Mutating a minibinder against a Streptomyces acyl carrier protein

The target, an acyl carrier protein from Streptomyces: MTDTADRTAPVTAEDIRDWLADRVAFYLEVSADSIPPDVKFVEMGLDSVYAMTMCGDIEDRFELEVEPTIAWDHPTVAALTAHLHDVLGRR

The starting design, a 66-residue minibinder: SRRRFYFMESKAIQRLIDFLYFLRREFSEEEFEEVLDELEEIIERSKSEREAAREMAHAIRRALNQ

Structure prediction before any mutation:
């Protein structure tokens, strides 16, 4: 559970992956455990409207600005996790 | 001019509203006003920003499929 970690601790790739899976599962109304990390968002039914919503969620959670194309540029949970982890690691 | 909505501090809601206005040419004027009315109702009755954002996304997606 990430709530037991110090708020100043670095965000791990695992934390990002789990959070993204939860957000995608929330929009698609499925279990987060059923979100495949290597399947494209569009193939799971996550359309442009949900992608815009997810961009806002990322900005709210991580205090980042993200391009509206982020879910197409990094089209899977795994790819987007790697991207966000890299961005967050660059101070 | 754009309508004002509650919860505009939520980036998810801000992006949904911005996206709806970006897509306005996909709607007749009447259809667009109906979607805006629905979004206002969702925001007024919603108990959380997270649930409001999901319902708003559903409303926009449904309107685009008409």
């Amino acid at each position: 559970m990430t709530d037991t970690a110090d708020r100043t601790a670095p965000v791990t790739a695992e934390d990002i992956r789990d959070w993204l899976a939860d957000r995608v599962a929330f929009y698609l109304e499925v279990s987060a455990d059923s979100i495949p990390p290597d399947v494209k968002f569009v193939e799971m039914g996550l359309d442009s409207v949900y992608a815009m919503t997810m961009c806002g969620d990322i900005e709210d959670r991580f205090e980042l600005e993200v391009e509206p194309t982020i879910a197409w540029d990094h089209p899977t949970v795994a790819a987007l996790t790697a991207h966000l982890h890299d961005v967050l690691g660059r101070r | 001019s754009r309508r004002r909505f509650y919860f505009m501090e939520s980036k998810a809601i801000q992006r949904l509203i911005d996206f709806l206005y970006f897509l306005r040419r996909e709607f007749s004027e009447e259809e667009f006003e109906e979607v805006l009315d629905e979004l206002e109702e969702i925001i007024e009755r919603s108990k959380s920003e997270r649930e409001a954002a999901r319902e708003m996304a559903h409303a926009i997606r449904r309107a685009l499929n008409q």

The site centred on the target's helical residues from Ser48 to Asp60, running from a largely nonpolar patch at Val49, Tyr50 and Met52, past Gly56, to the acidic Asp57, Glu59 and Asp60. Arg23, Phe26 and Tyr27 lay alongside, with Glu29 and Asp47 in nearby loops. The binder's first helix followed the long stretch, while its third reached from the target's Arg23 to Asp47. All structures and binding effects described here were computed, and none were measured.

The first variant, Arg50Lys in the binder's third helix, was predicted to be harmful. Arg50 had formed a salt bridge with the target's Asp22 and rested against Phe26, despite lying near the positive Arg23. Lysine lost those favorable contacts but stayed beside Arg23, probably leaving the repulsion uncompensated.

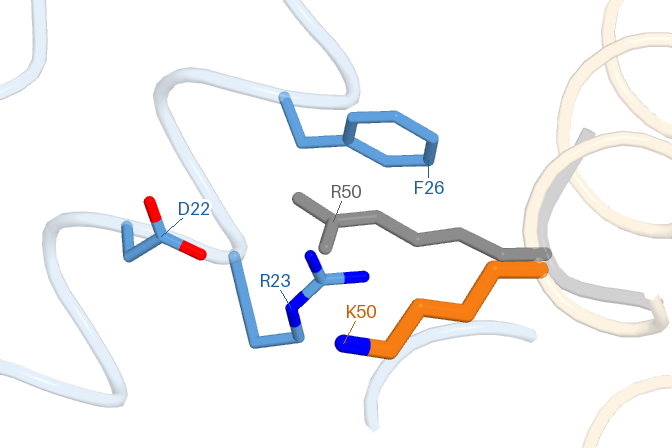
Arg50Lys near target Asp22, Arg23 and Phe26, with the old side chain gray, the new one orange and target residues blue. Here and below, any dashes link polar atoms that lie close in one sampled model; the description keeps to bonds found in a majority of the models.

Arg15Lys, in the first helix, was predicted to be harmless but no improvement. Lysine kept the salt bridge to the target's Glu59, lost arginine's hydrogen bond to the Val66 backbone and picked up contact with Met52. These changes may have balanced out, and the starting design remained the running best.

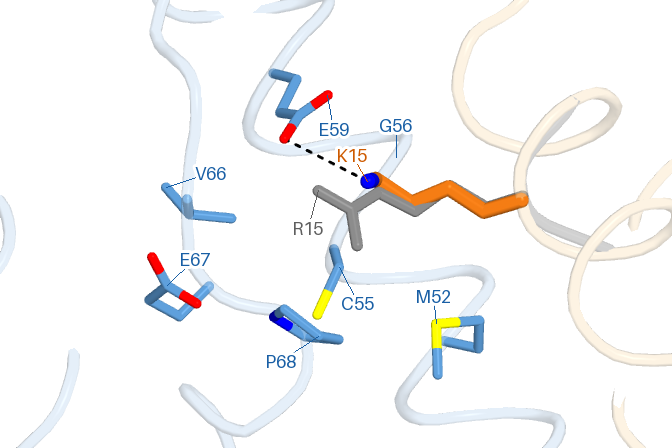
Arg15Lys with target Met52, Glu59 and Val66.

One helical turn earlier, Lys11Arg was predicted to make little difference and was not kept. Both residues lay against the target's Gly56, Glu59 and Asp60 and hydrogen-bonded to Asp60 through the binder's backbone. Arginine added a salt bridge to Glu59, but surface ion pairs compete with water and often yield little.

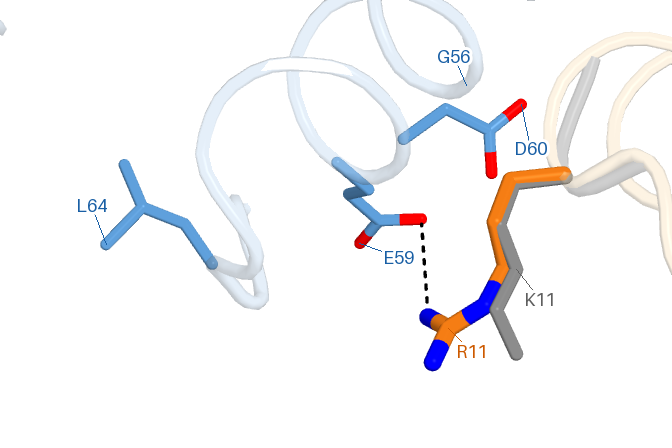
Lys11Arg beside target Gly56, Glu59 and Asp60.

Phe19Trp, further along the first helix, was harmful in the prediction. Tryptophan covered the target's Ser48, Val49 and Met52 as phenylalanine had, and added a hydrogen bond to Ser48. However, the binder's Arg54 lost contact with the target's Tyr27, suggesting that the larger ring disturbed the fit elsewhere.

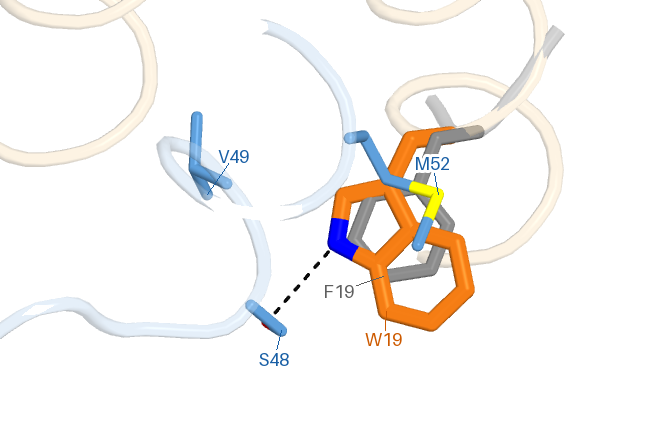
Phe19Trp with target Ser48, Val49 and Met52.

Lys11Ser was predicted to be very harmful. The binder could no longer be placed reliably on the target, so its new contacts were unknown. Serine has the backbone needed for the hydrogen bond to the target's Asp60, which suggests that the missing ingredient was the length or positive charge shared by lysine and arginine.

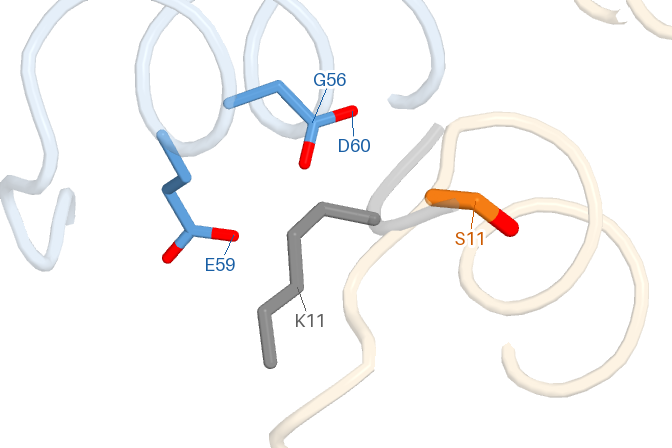
Lys11Ser laid onto the earlier design's pose, with target Gly56, Glu59 and Asp60.

For Arg15Ser, the predicted effect was also severely harmful, and no dependable binding arrangement emerged. Arginine and lysine had both paired with the target's Glu59 while lying across Cys55 and Gly56. A short, uncharged serine presumably could fill neither role.

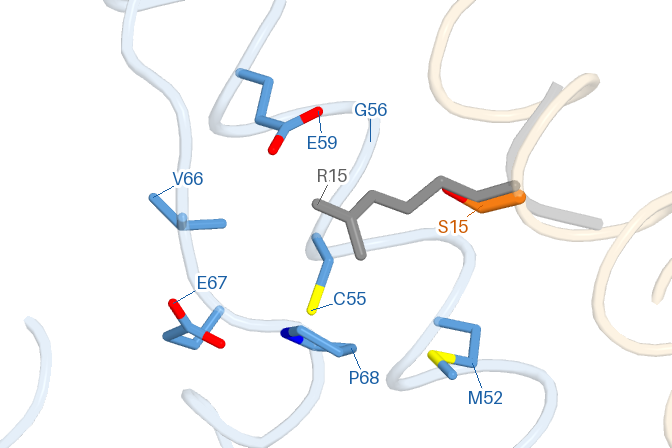
Arg15Ser near target Cys55, Gly56, Glu59 and Val66.

Arg50Asp was predicted to be helpful and became the running best. Reversing the charge turned an unfavorable approach to the target's Arg23 into a salt bridge, while contact with Phe26 survived. The bridge to Asp22 disappeared, and the new carboxylate sat near the target's Asp57, but complementing Arg23 apparently outweighed both costs. All later variants carried Asp50.

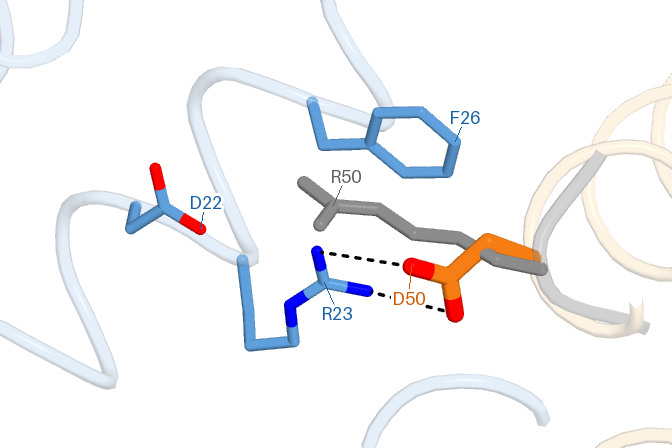
Arg50Asp with target Asp22, Arg23 and Phe26.

Against this new running best, Leu16Met in the first helix was predicted to be harmful. Leucine had rested on the target's Thr53, whereas methionine met Val49 instead, and the binder's Arg54 lost touch with the target's Tyr27. Branched leucine may have fitted this spot better than a flexible chain of similar hydrophobicity.

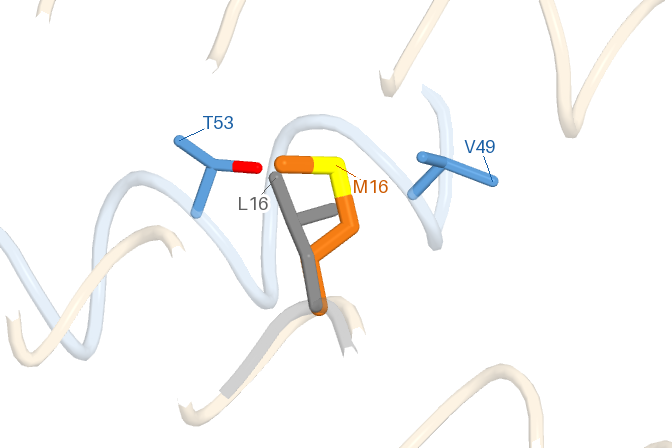
Leu16Met beside target Val49 and Thr53.

Phe19Ile also had a harmful predicted effect. Isoleucine still touched the target's Met52 but no longer reached Ser48 or Val49. Taken with the tryptophan result, this suggested a patch sensitive to size and shape, which a phenyl ring spanned without crowding.

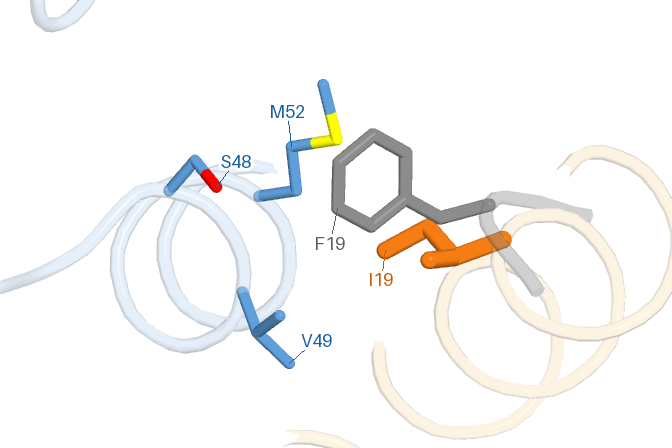
Phe19Ile with target Ser48, Val49 and Met52.

Ala12Leu, in the first helix, was predicted to be strongly harmful. Alanine's methyl group had nestled against the target's Thr53 and Gly56, where glycine's lack of a side chain lets helices approach closely. Leucine was plausibly too bulky there, although the modelled complex was too uncertain to show a clash.

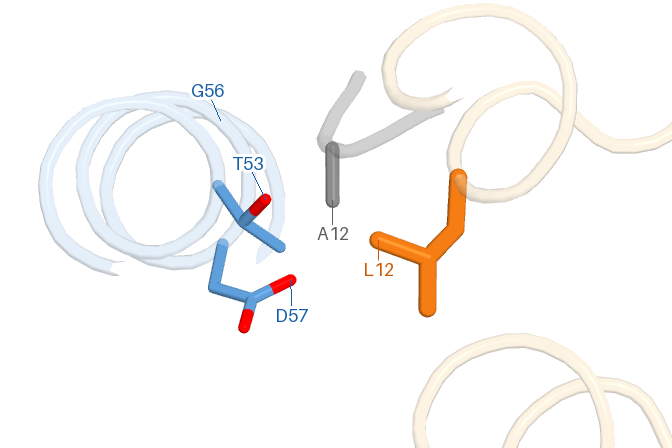
Ala12Leu near target Thr53, Gly56 and Asp57.

At the same position, Ala12Arg was predicted to be harmful, though less so than leucine. Arginine kept the contacts with the target's Thr53 and Gly56 and paired with Asp57, but approached the positive Arg23. The binder's Glu49 also came near the target's Asp60. Flexibility and a salt bridge may have partly offset the added bulk and these repulsions.

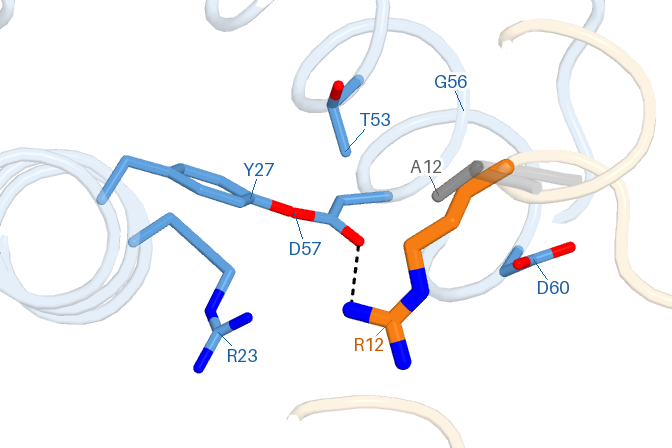
Ala12Arg among target Arg23, Thr53, Gly56 and Asp57.

Glu9Asp, in a loop before the first helix, was predicted to be neutral and was left behind. Either acid only grazed the target's Asp60, so shortening the side chain changed little at the interface.

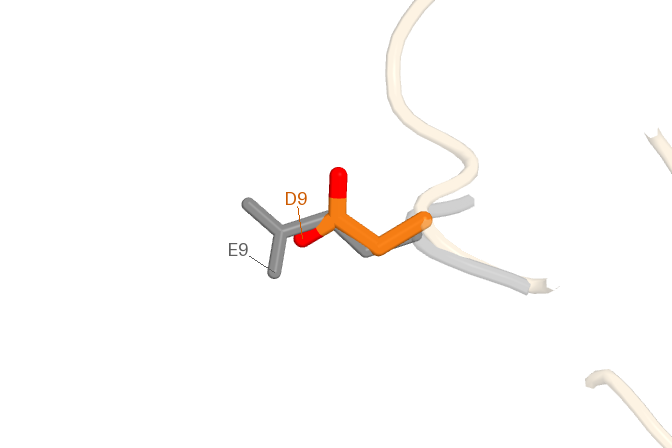
Glu9Asp, with no target residue close enough to be drawn.

In the third helix, Arg61Phe was predicted to be very harmful. Arginine had lain along the target's Val49 and Tyr50, hydrogen-bonded to Tyr50 and formed a salt bridge with Asp47. Phenylalanine offers a nonpolar surface but cannot replace those polar bonds, which may explain why the variant had no credible docked position.

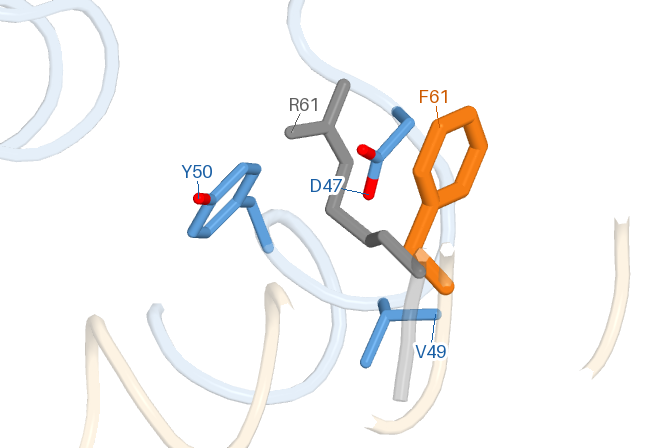
Arg61Phe with target Asp47, Val49 and Tyr50.

Arg54Met, on the same helix, likewise came out as highly harmful in the prediction. Arginine had contacted the target's Phe26, Tyr27 and Glu29 and donated a hydrogen bond to the Phe26 backbone. With methionine, the binder's placement became uncertain, suggesting that a long side chain was insufficient without a charged, hydrogen-bonding tip.

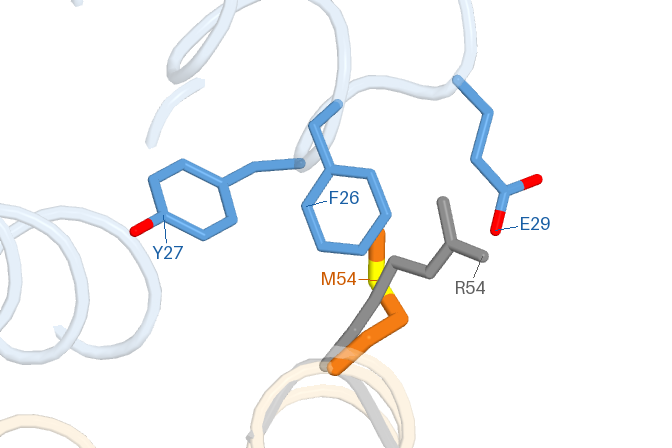
Arg54Met beside target Phe26, Tyr27 and Glu29.

Arg54Lys was predicted to be helpful and was carried forward. Lysine stayed against the target's Phe26 and Tyr27 and traded the backbone hydrogen bond for a salt bridge with Glu29, while the binder's Glu51 regained contact with Phe26. The shorter side chain probably placed its positive charge better for Glu29.

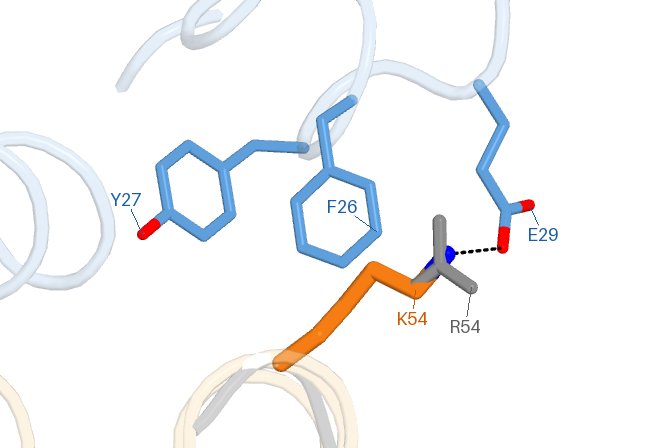
Arg54Lys beside target Phe26, Tyr27 and Glu29.

The combination Ser10Asn + Arg15Lys + Ile43Val was predicted to be helpful, and all three mutations entered the running best. Binder position 10, in a loop, only brushed the target's Asp60 before and after, and position 43, in the second helix, made no lasting target contact. Lys15 kept the contacts with the target's Glu59 and Met52, exchanged Cys55 for Gly56 and lost the hydrogen bond to Val66. Arg15Lys alone had been neutral in the starting design. The contacts did not explain the gain, and no single mutation could be credited.

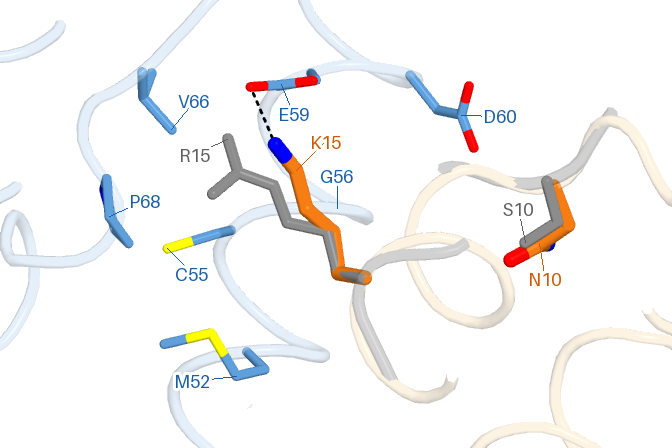
Ser10Asn + Arg15Lys with target Met52, Gly56, Glu59 and Asp60.

His58Gln, in the third helix, was helpful by prediction and was also retained. Glutamine stayed against the target's Tyr50 without histidine's hydrogen bond to it, while the binder's Lys54 gained a hydrogen bond to the backbone of the target's Phe26. The benefit may therefore have been indirect, through better seating of the helix.

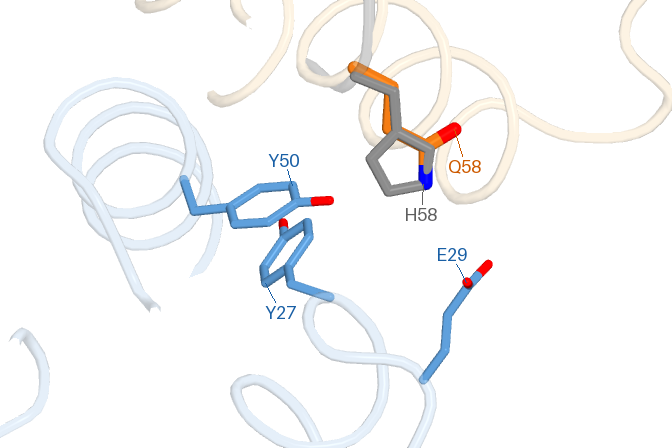
His58Gln near target Tyr27, Glu29 and Tyr50.

Lys11Asn + Ala53Tyr + Lys54Ile was predicted to be severely harmful, leaving no trustworthy model of the complex. It shortened and neutralized the side chain facing the target's Glu59 and Asp60, put a large ring where a third-helix alanine had scarcely reached the target's Thr53, and removed the amine bonded to Glu29 and Phe26. Any of these could have contributed.

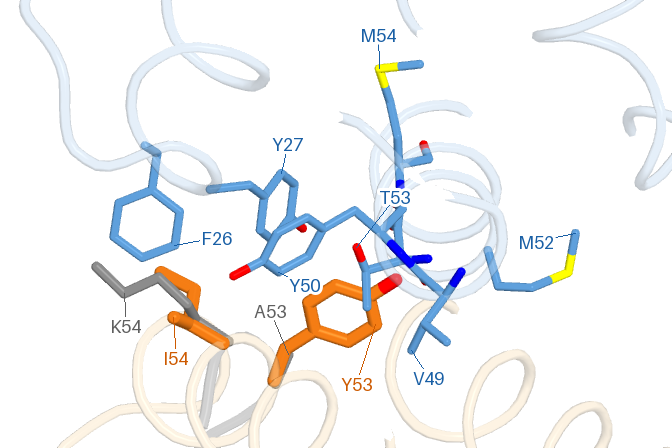
Ala53Tyr + Lys54Ile laid onto the earlier design's pose, with target Phe26, Tyr27, Tyr50 and Thr53.

Glu26Gln, in the first helix, was predicted to be harmless but brought no gain and was not adopted. Neither residue engaged the target consistently. The binder's Lys15 lost contact with the target's Met52, at no evident cost.

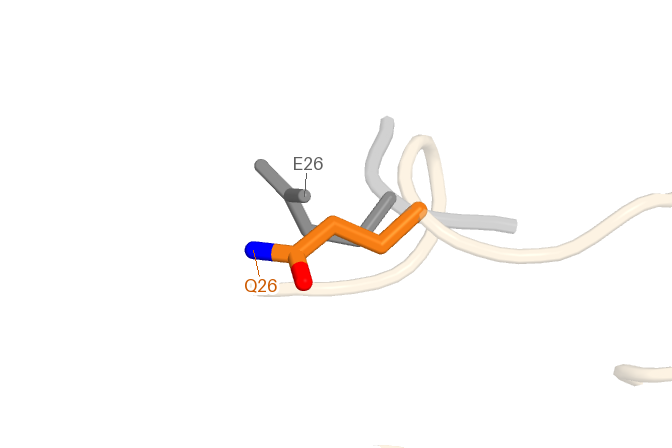
Glu26Gln, with no target residue near enough to be drawn.

The best design overall carried Ser10Asn + Arg15Lys + Ile43Val + Arg50Asp + Arg54Lys + His58Gln. It was predicted to be far better than the start, with a confidently modelled interface.

Its sequence: SRRRFYFMENKAIQKLIDFLYFLRREFSEEEFEEVLDELEEIVERSKSEDEAAKEMAQAIRRALNQ

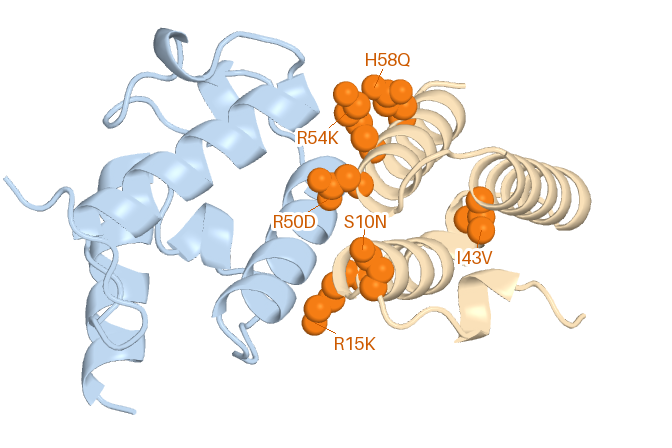
The whole final complex, with the target pale blue, the binder pale orange and side chains that differ from the start as orange spheres.

On the binder's first helix, the predictions favored long, positive side chains at positions 11 and 15, facing the target's acidic patch around Glu59. Lysine or arginine served at either. They also favored closely matched nonpolar shapes: a small alanine at 12 against the target's Gly56, leucine at 16 against Thr53, and phenylalanine at 19 across Ser48, Val49 and Met52.

On the third helix, they favored aspartate at 50 opposite the target's Arg23, lysine at 54 reaching past Phe26 and Tyr27 to Glu29, glutamine at 58 on Tyr50, and arginine at 61 linking Asp47 and Tyr50. The binder's Glu51, Ala57 and Ile60 added packing but were never varied. The changes to avoid, by these predictions, were serine at 11 or 15, extra bulk at 12, reshaping 16 or 19, positive charge at 50, and nonpolar replacements at 54 or 61.